# Substitutions in a nanobody against a DinB-like protein

The starting design was a 118-residue nanobody (VHH), modelled against a DinB-like domain-containing protein from Chloroflexota. All structures were predicted, and every reported effect rests on a computed assessment of the interface, not a measurement.

Target sequence: MPASDDTATIKAKLNDERAKLLESFANLPREAMLKPFGDAGWTIKDLLAHVAMAESVNVKFAKMMVTRETPVQLKELAADYPDFPGEFELDKFNAWMTERWRAKSLDEILAALNATRADTLAWLDMLTPEQLERSGAHAVWGDQSVRQMLRILVIHDKFHRGDIEKRKA

Starting nanobody: QVQLQESGGGLVQAGGSLRLSCAASGSNIGEGLFGWYRQAPGKEREFVAAIIDEEILYYADSVKGRFTISRDNAKNTVYLQMNSLKPEDTAVYYCAVFRFPFIFPFYWGQGTQVTVSS

Folding the sequences together gives this model.
Amino acid sequence: MPASDDTATIKAKLNDERAKLLESFANLPREAMLKPFGDAGWTIKDLLAHVAMAESVNVKFAKMMVTRETPVQLKELAADYPDFPGEFELDKFNAWMTERWRAKSLDEILAALNATRADTLAWLDMLTPEQLERSGAHAVWGDQSVRQMLRILVIHDKFHRGDIEKRKA
Amino acid sequence: QVQLQESGGGLVQAGGSLRLSCAASGSNIGEGLFGWYRQAPGKEREFVAAIIDEEILYYADSVKGRFTISRDNAKNTVYLQMNSLKPEDTAVYYCAVFRFPFIFPFYWGQGTQVTVSS
């Protein structure tokens, strides 16, 4: 139950759940990817945009934990998003990022899924066990280690695969 | 919309136990990450515990070994078992759910008061 996985184990879980996620929509026609469902009107494209965006943001935060000599706070992400208007506030940042990612085309989102995951895996290959334990202060979750942030990506793929599977049923 | 309702709070003597419940409607709790938070008078809301799936559990250091988060998918309910309660555990306890696609909580319960007397 504790997230004690080493980098090899985390990488294996990332690959396995990503393969299952990709398989869940591999045979859907483009129109099905763009059809709204549920009360919020999200499409499968919107779910995938969210998956890619969440990975990009979480990995940037985790990279800050590794490169900084002092503990980092989530609000320091503002330095990586200079186009974000005003002072960093987590709800406003999330809304801003979500709309930017949902505005992308399906092809752009599919490319981004692959690119963000490739970046994550390449970075994971460079991490030491000590770096996995580096931490940062999350506004909601309290202190989070790099290890914990990476494990969340595995579960995130799994949950959204579940969303896609329910839509197909 | 997801709606969360906490229950099980009350007054208890130090060393005692309480079990909080969080009943969810409008969402399957197995599809989200659920957390417990608390806010003492004059303090900011703080993280207590979270459950992503039955295998991934997080606890604040101040409650490790004393509190246990769990879920019952059949009842669409998340629980917080609080043992060995201390006066510093006195707070309003809030249940929250983190909907994927979002990184942080978007739905909160109304809270339940826990008061631990010495």

Residues are numbered sequentially along each chain, not by an antibody scheme. The target's loop at Val140 and Trp141 lay against binder Leu33, Tyr37, Phe47, Ala50 and Phe98. In CDR2, Ile52 and Ile56 rested on the target helix bearing Ile155. In CDR3, Phe100 met target His156, Phe159 and His160, while Phe104 reached target Asp91 and Asn94. Binder Glu31 and Asp53 formed salt bridges with target Lys166 and Lys158, respectively.

Each step was compared with the current lead, initially this design.

## Step 1: E31D/G32Y/I103K

In a word, the prediction for E31D/G32Y/I103K was worse. Binder Gly32 in CDR1 and Ile103 in CDR3 had only grazed the target, while Glu31 had paired with target Lys166. The variant could not be placed reliably, leaving the cause unclear, and was dropped.

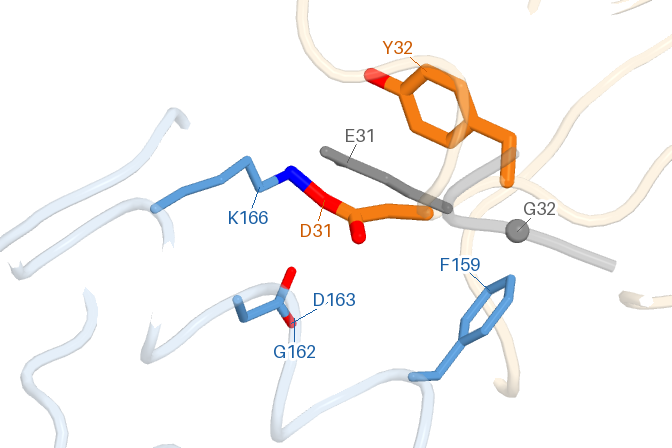
E31D and G32Y near target Phe159, Asp163 and Lys166, with old side chains gray, new ones orange and target residues blue. Here and below, any dashes link polar atoms that lie close in one sampled model; only those that persist from model to model count as bonds in the text.

## Step 2: I56F/F100D/F102L

The predicted effect of I56F/F100D/F102L on binding was favorable, and it became the current lead. The pose shifted. Binder Asp100 replaced aromatic packing with hydrogen bonds to target His50, His156 and His160, a cluster plausibly suited to a carboxylate. Leu102 settled against target Ala54, Asn58, Ile152 and His156, whereas Phe102 had made little contact.

Binder Phe56 retained target Ile155 but lost Arg151, and the Pro101 backbone switched its hydrogen bond from target His50 to Trp141. No single substitution could be credited.

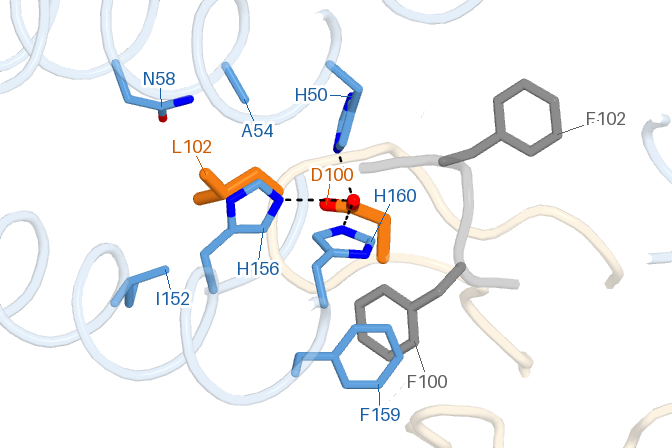
F102L and F100D among target His50, Ala54, Ile152, His156 and His160, with the old binder laid onto the new pose.

## Step 3: R99S/D100G/F104H

R99S/D100G/F104H was predicted to reduce affinity and was set aside. No dependable pose emerged. Binder Arg99 had been peripheral, and Phe104 had lain against target Asp91 and Ala139. Glycine removed the carboxylate that bonded the target histidines, a possible but unisolated cause.

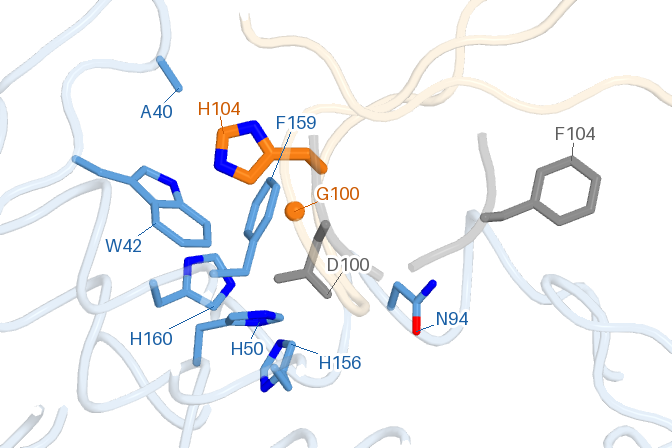
F104H and D100G near target His50, Asn94, His156 and His160, with the variant laid onto the earlier pose.

## Step 4: Y58G

Y58G was likely a wash for predicted binding, and the lead stood. Binder Tyr58 in CDR2 had covered target Trp141 and Ile155, whereas glycine held no lasting contact. In a shifted pose, binder Pro101 gained target Ile152 and Phe106 gained Val140, perhaps offsetting the loss.

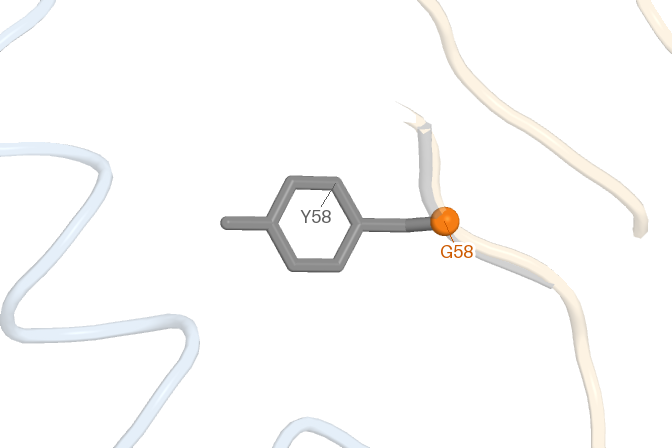
Y58G, with the old binder laid onto the new pose and no target residue close enough to draw.

## Step 5: D100V

The computed verdict on D100V was, simply, worse, and Asp100 stayed. Valine's side chain cannot hydrogen-bond to the three target histidines, and the variant had no convincing placement. This single substitution suggested that the lead depended on that polar network.

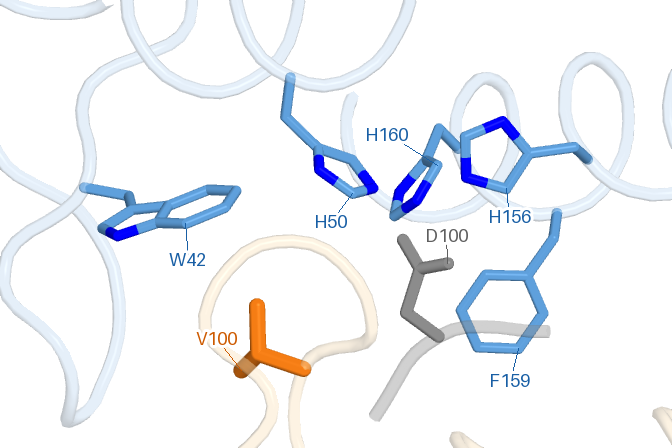
D100V near target His50, His156 and His160, with the variant laid onto the earlier pose.

## Step 6: P101F/I103F/F104H

P101F/I103F/F104H had essentially no effect on predicted binding and was not kept. Binder Phe101 preserved the backbone bond to target Trp141 and added packing on Ile152 and Ile155. Phe103 exchanged target His50 and Asn94 for Ala54, and His104 hydrogen-bonded to target Asp91. However, binder Asp100 lost its bond to target His160, and Leu102 left Ala54 and Asn58, so gains and losses may have cancelled.

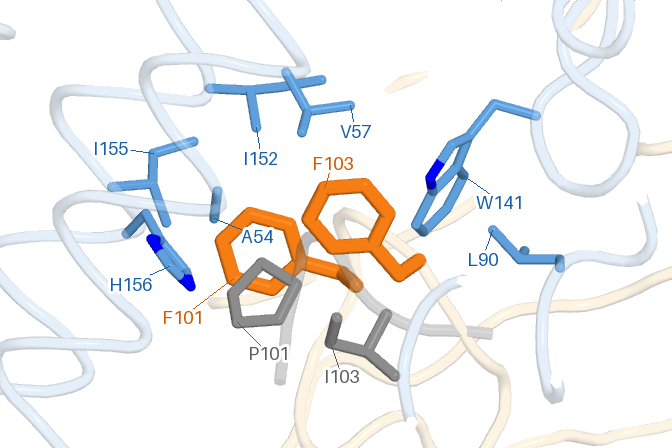
P101F and I103F with target Ala54, Trp141, Ile152, Ile155 and His156.

## Step 7: P101K/L102K/F104Y

P101K/L102K/F104Y sharply reduced predicted affinity and was discarded. Binder Pro101 and Leu102 had nestled against target Ala54, Ile152, His156 and Phe159. Burying two lysines on that largely uncharged surface would probably be costly, although without a reliable pose their part could not be separated from that of Tyr104.

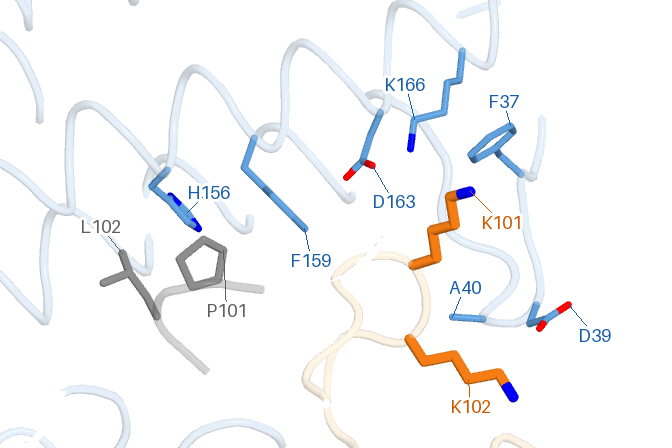
P101K and L102K near target His156, Phe159 and Asp163, with the variant laid onto the earlier pose.

## Step 8: E31D

E31D was predicted to make little difference, and Glu31 remained. The shorter acid in CDR1 kept both the packing and the salt bridge with target Lys166, so side-chain length appeared unimportant here.

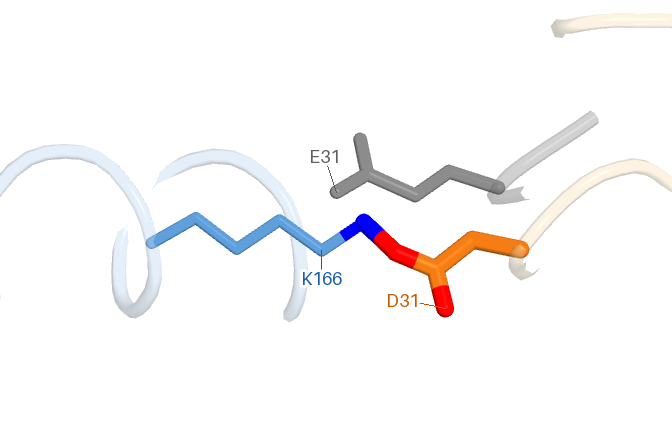
E31D beside target Lys166.

## Step 9: D53N/D100F/P101I

D53N/D100F/P101I could be summed up as worse in the prediction, and the lead was unchanged. Binder Asp53 had only brushed target Lys158, while Pro101 had contacted Trp141, His156 and Phe159. No pose was well supported. Restoring Phe100 removed the side-chain bonds to the histidines, a plausible contributor, although the starting design had accommodated that residue.

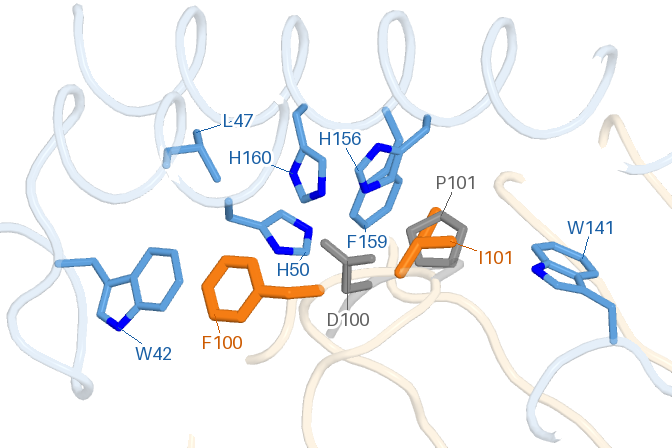
P101I and D100F with target His50, Trp141, His156, Phe159 and His160.

## Step 10: A50I

The modelled effect of A50I on binding was negligible, and it was not adopted. Like alanine, binder Ile50 in CDR2 leaned on target Trp141. Binder Leu33 moved from Trp141 to Phe159 and Leu102 lost target Ala54, so the extra bulk seemed merely to redistribute contacts.

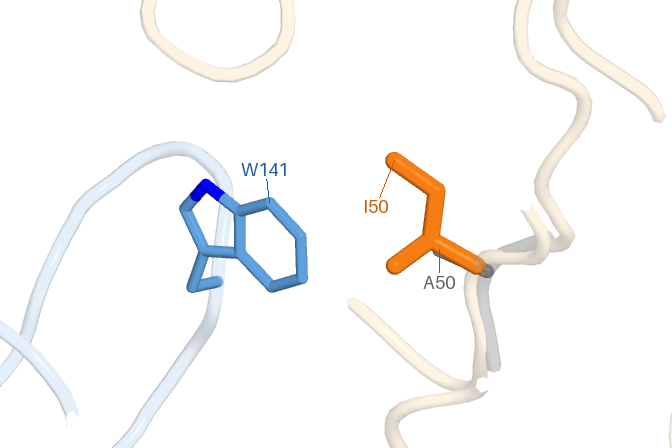
A50I against target Trp141.

## Step 11: I103R

I103R was predicted to enhance affinity and became the current lead. Binder Ile103 had packed on target His50 and Asn94, whereas arginine only skimmed these residues, Asp91 and Val140. Elsewhere, binder Pro101 gained target Ile155 and Phe104 gained Val140. With no salt bridge evident, the benefit may have come from better seating of CDR3.

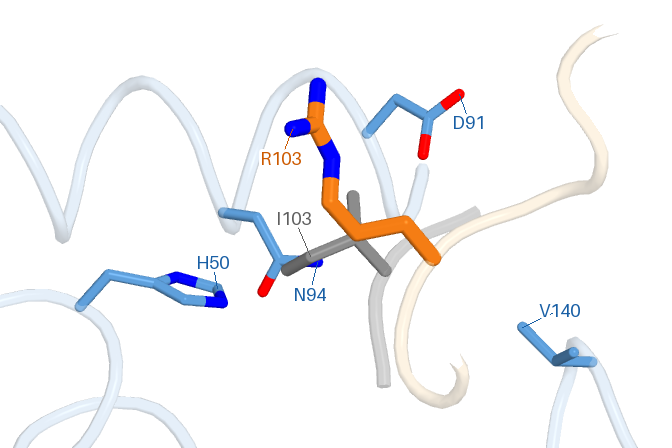
I103R near target His50, Asp91, Asn94 and Val140.

## Step 12: F106D

F106D was likely an improvement in predicted binding and was carried forward. Neither side chain at this CDR3 position touched the target consistently. Binder Ile52 gained target Phe159 and Glu55 gained a backbone hydrogen bond with Arg151, while Asp53 lost its salt bridge to Lys158. These indirect changes did not clearly explain the result.

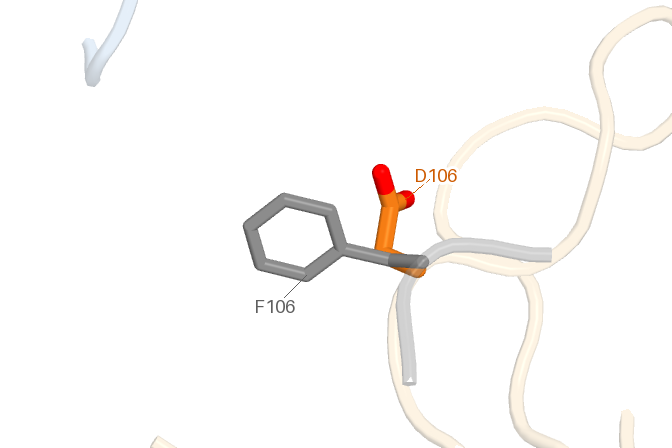
F106D, with no target residue close enough to draw.

## Step 13: L33Y

For L33Y, the one-word prediction was worse, and Leu33 stayed. This CDR1 leucine had packed against target Trp141 and Phe159, but tyrosine made only glancing contact with Ile155 and Phe159. Binder Ile52 also lost target Phe159, and Asp100 its packing on His160. The larger, more polar ring probably fitted this space poorly.

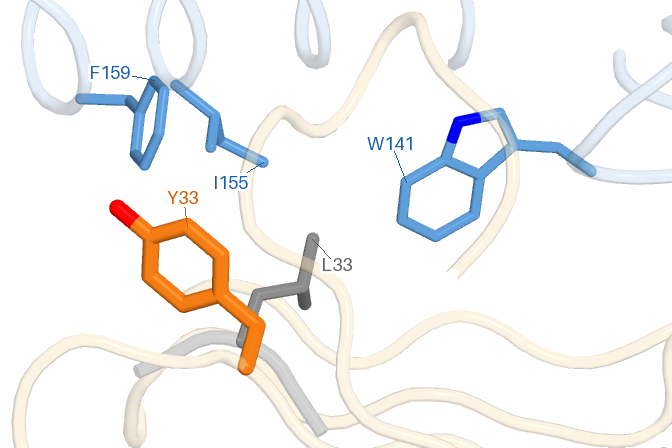
L33Y near target Trp141, Ile155 and Phe159.

## Step 14: I52F/Y58L/F104T

I52F/Y58L/F104T had a favorable computed effect on binding and became the current lead. Binder Phe52 kept target Ile155 and Phe159 and extended to Lys158, with which Asp53 again paired. Leu58 retained target Trp141 and Ile152, trading Arg151 and Ile155 for Gln144 and Gln148.

Binder Thr104 gave up phenylalanine's packing on target Ala139 and Val140 but bonded to Asp91 through both backbone and side chain, a natural pairing for a small hydroxyl residue. The individual contributions were not resolved.

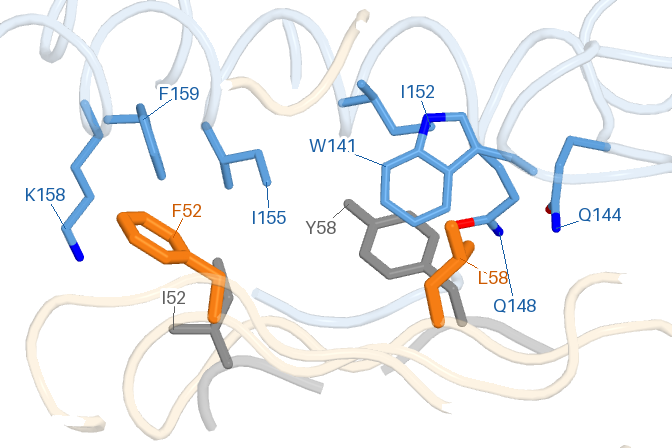
Y58L and I52F with target Trp141, Gln148, Ile155, Lys158 and Phe159.

## Step 15: F56Q/Y59H/F98Y

F56Q/Y59H/F98Y caused a large fall in predicted affinity and was dropped. Binder Phe56 had spanned target Arg151, Ile152 and Ile155, but glutamine reached only Ile155. His59 lost the backbone hydrogen bond that Tyr59 had made with target Gln144, and binder Glu55 lost its backbone pairing with target Met1. Tyr98 preserved the packing on target Val140 and Trp141, so the contact losses lay mainly in CDR2.

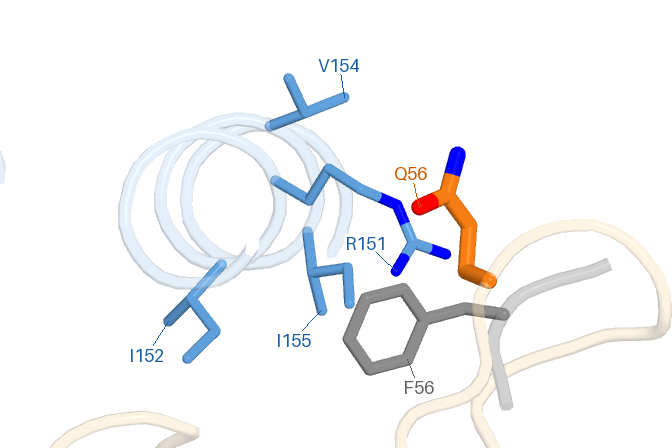
F56Q beside target Arg151, Ile152, Val154 and Ile155.

## Step 16: F98Y

F98Y alone was likely a wash in the model, and Phe98 was retained. Either ring in CDR3 lay against target Val140 and Trp141. This implicated F56Q, Y59H or both in the preceding decline.

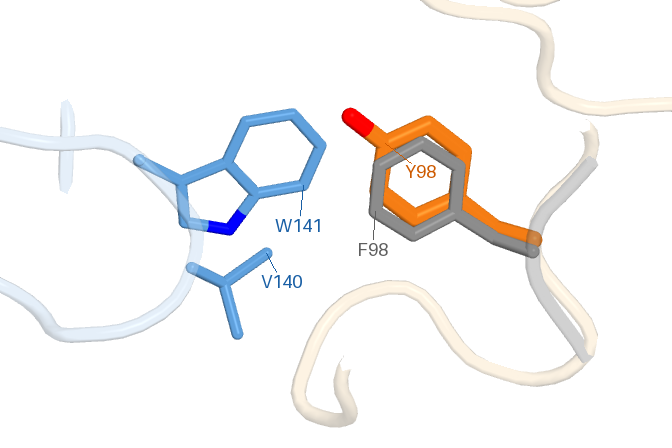
F98Y against target Val140 and Trp141.

## Step 17: D100E/P101A/T104D

D100E/P101A/T104D was, in short, predicted to be worse, and the lead stood. Binder Glu100 bonded to target His50 and His156 but missed His160. Ala101 kept the backbone bond to target Trp141 while losing proline's packing on Ile155, His156 and Phe159. Asp104 replaced the bonds to target Asp91 with probable repulsion from Glu89 and Asp91. Any of these could have contributed.

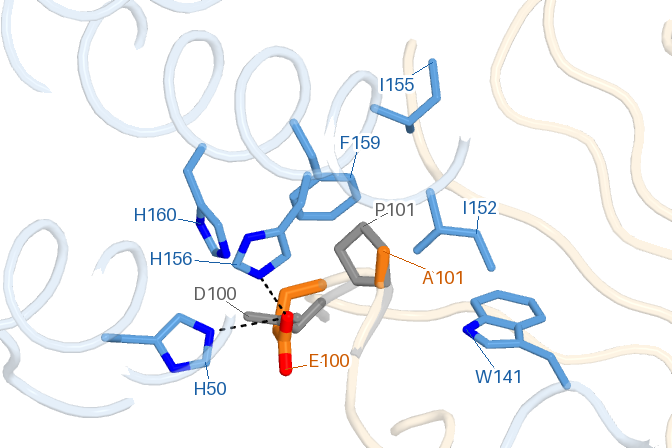
D100E and P101A with target His50, Trp141, His156, Phe159 and His160.

## The final design

The best design, from step 14, carried I52F/I56F/Y58L/F100D/F102L/I103R/F104T/F106D. Its interface was confidently modelled, and its predicted binding was far better than that of the start.

Final nanobody: QVQLQESGGGLVQAGGSLRLSCAASGSNIGEGLFGWYRQAPGKEREFVAAIFDEEFLLYADSVKGRFTISRDNAKNTVYLQMNSLKPEDTAVYYCAVFRDPLRTPDYWGQGTQVTVSS

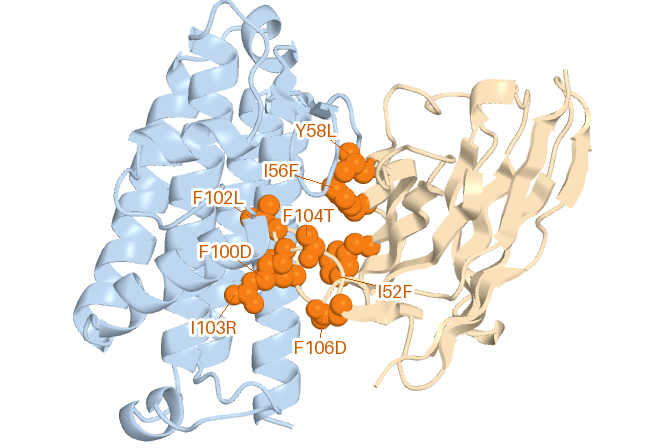
The whole final complex, with the target pale blue, the binder pale orange and side chains that differ from the start as orange spheres.

## What the target wants from a binder

The predictions favored aspartate at binder position 100, facing target His50, His156 and His160. Valine there was unfavorable, as were combinations containing glycine, glutamate or a return to phenylalanine.

Around that polar center, they favored nonpolar side chains: binder Leu33, Phe47, Leu58 and an aromatic residue at 98 against target Trp141; Phe52, Phe56 and Pro101 along the Ile155 helix; and Leu102 against Ala54 and Ile152. At the edge, a hydrogen-bond donor such as binder Thr104 suited target Asp91, although it was only tested in combination. Arg103 and Asp106 each helped despite little or no direct contact, while binder positions 31, 50 and 58 tolerated the single substitutions tried.

The predictions argued against tyrosine at binder position 33. Less directly, because these came in groups, they also disfavored lysines at 101 and 102, an acid at 104, and replacing Phe56 and Tyr59 together with more polar residues.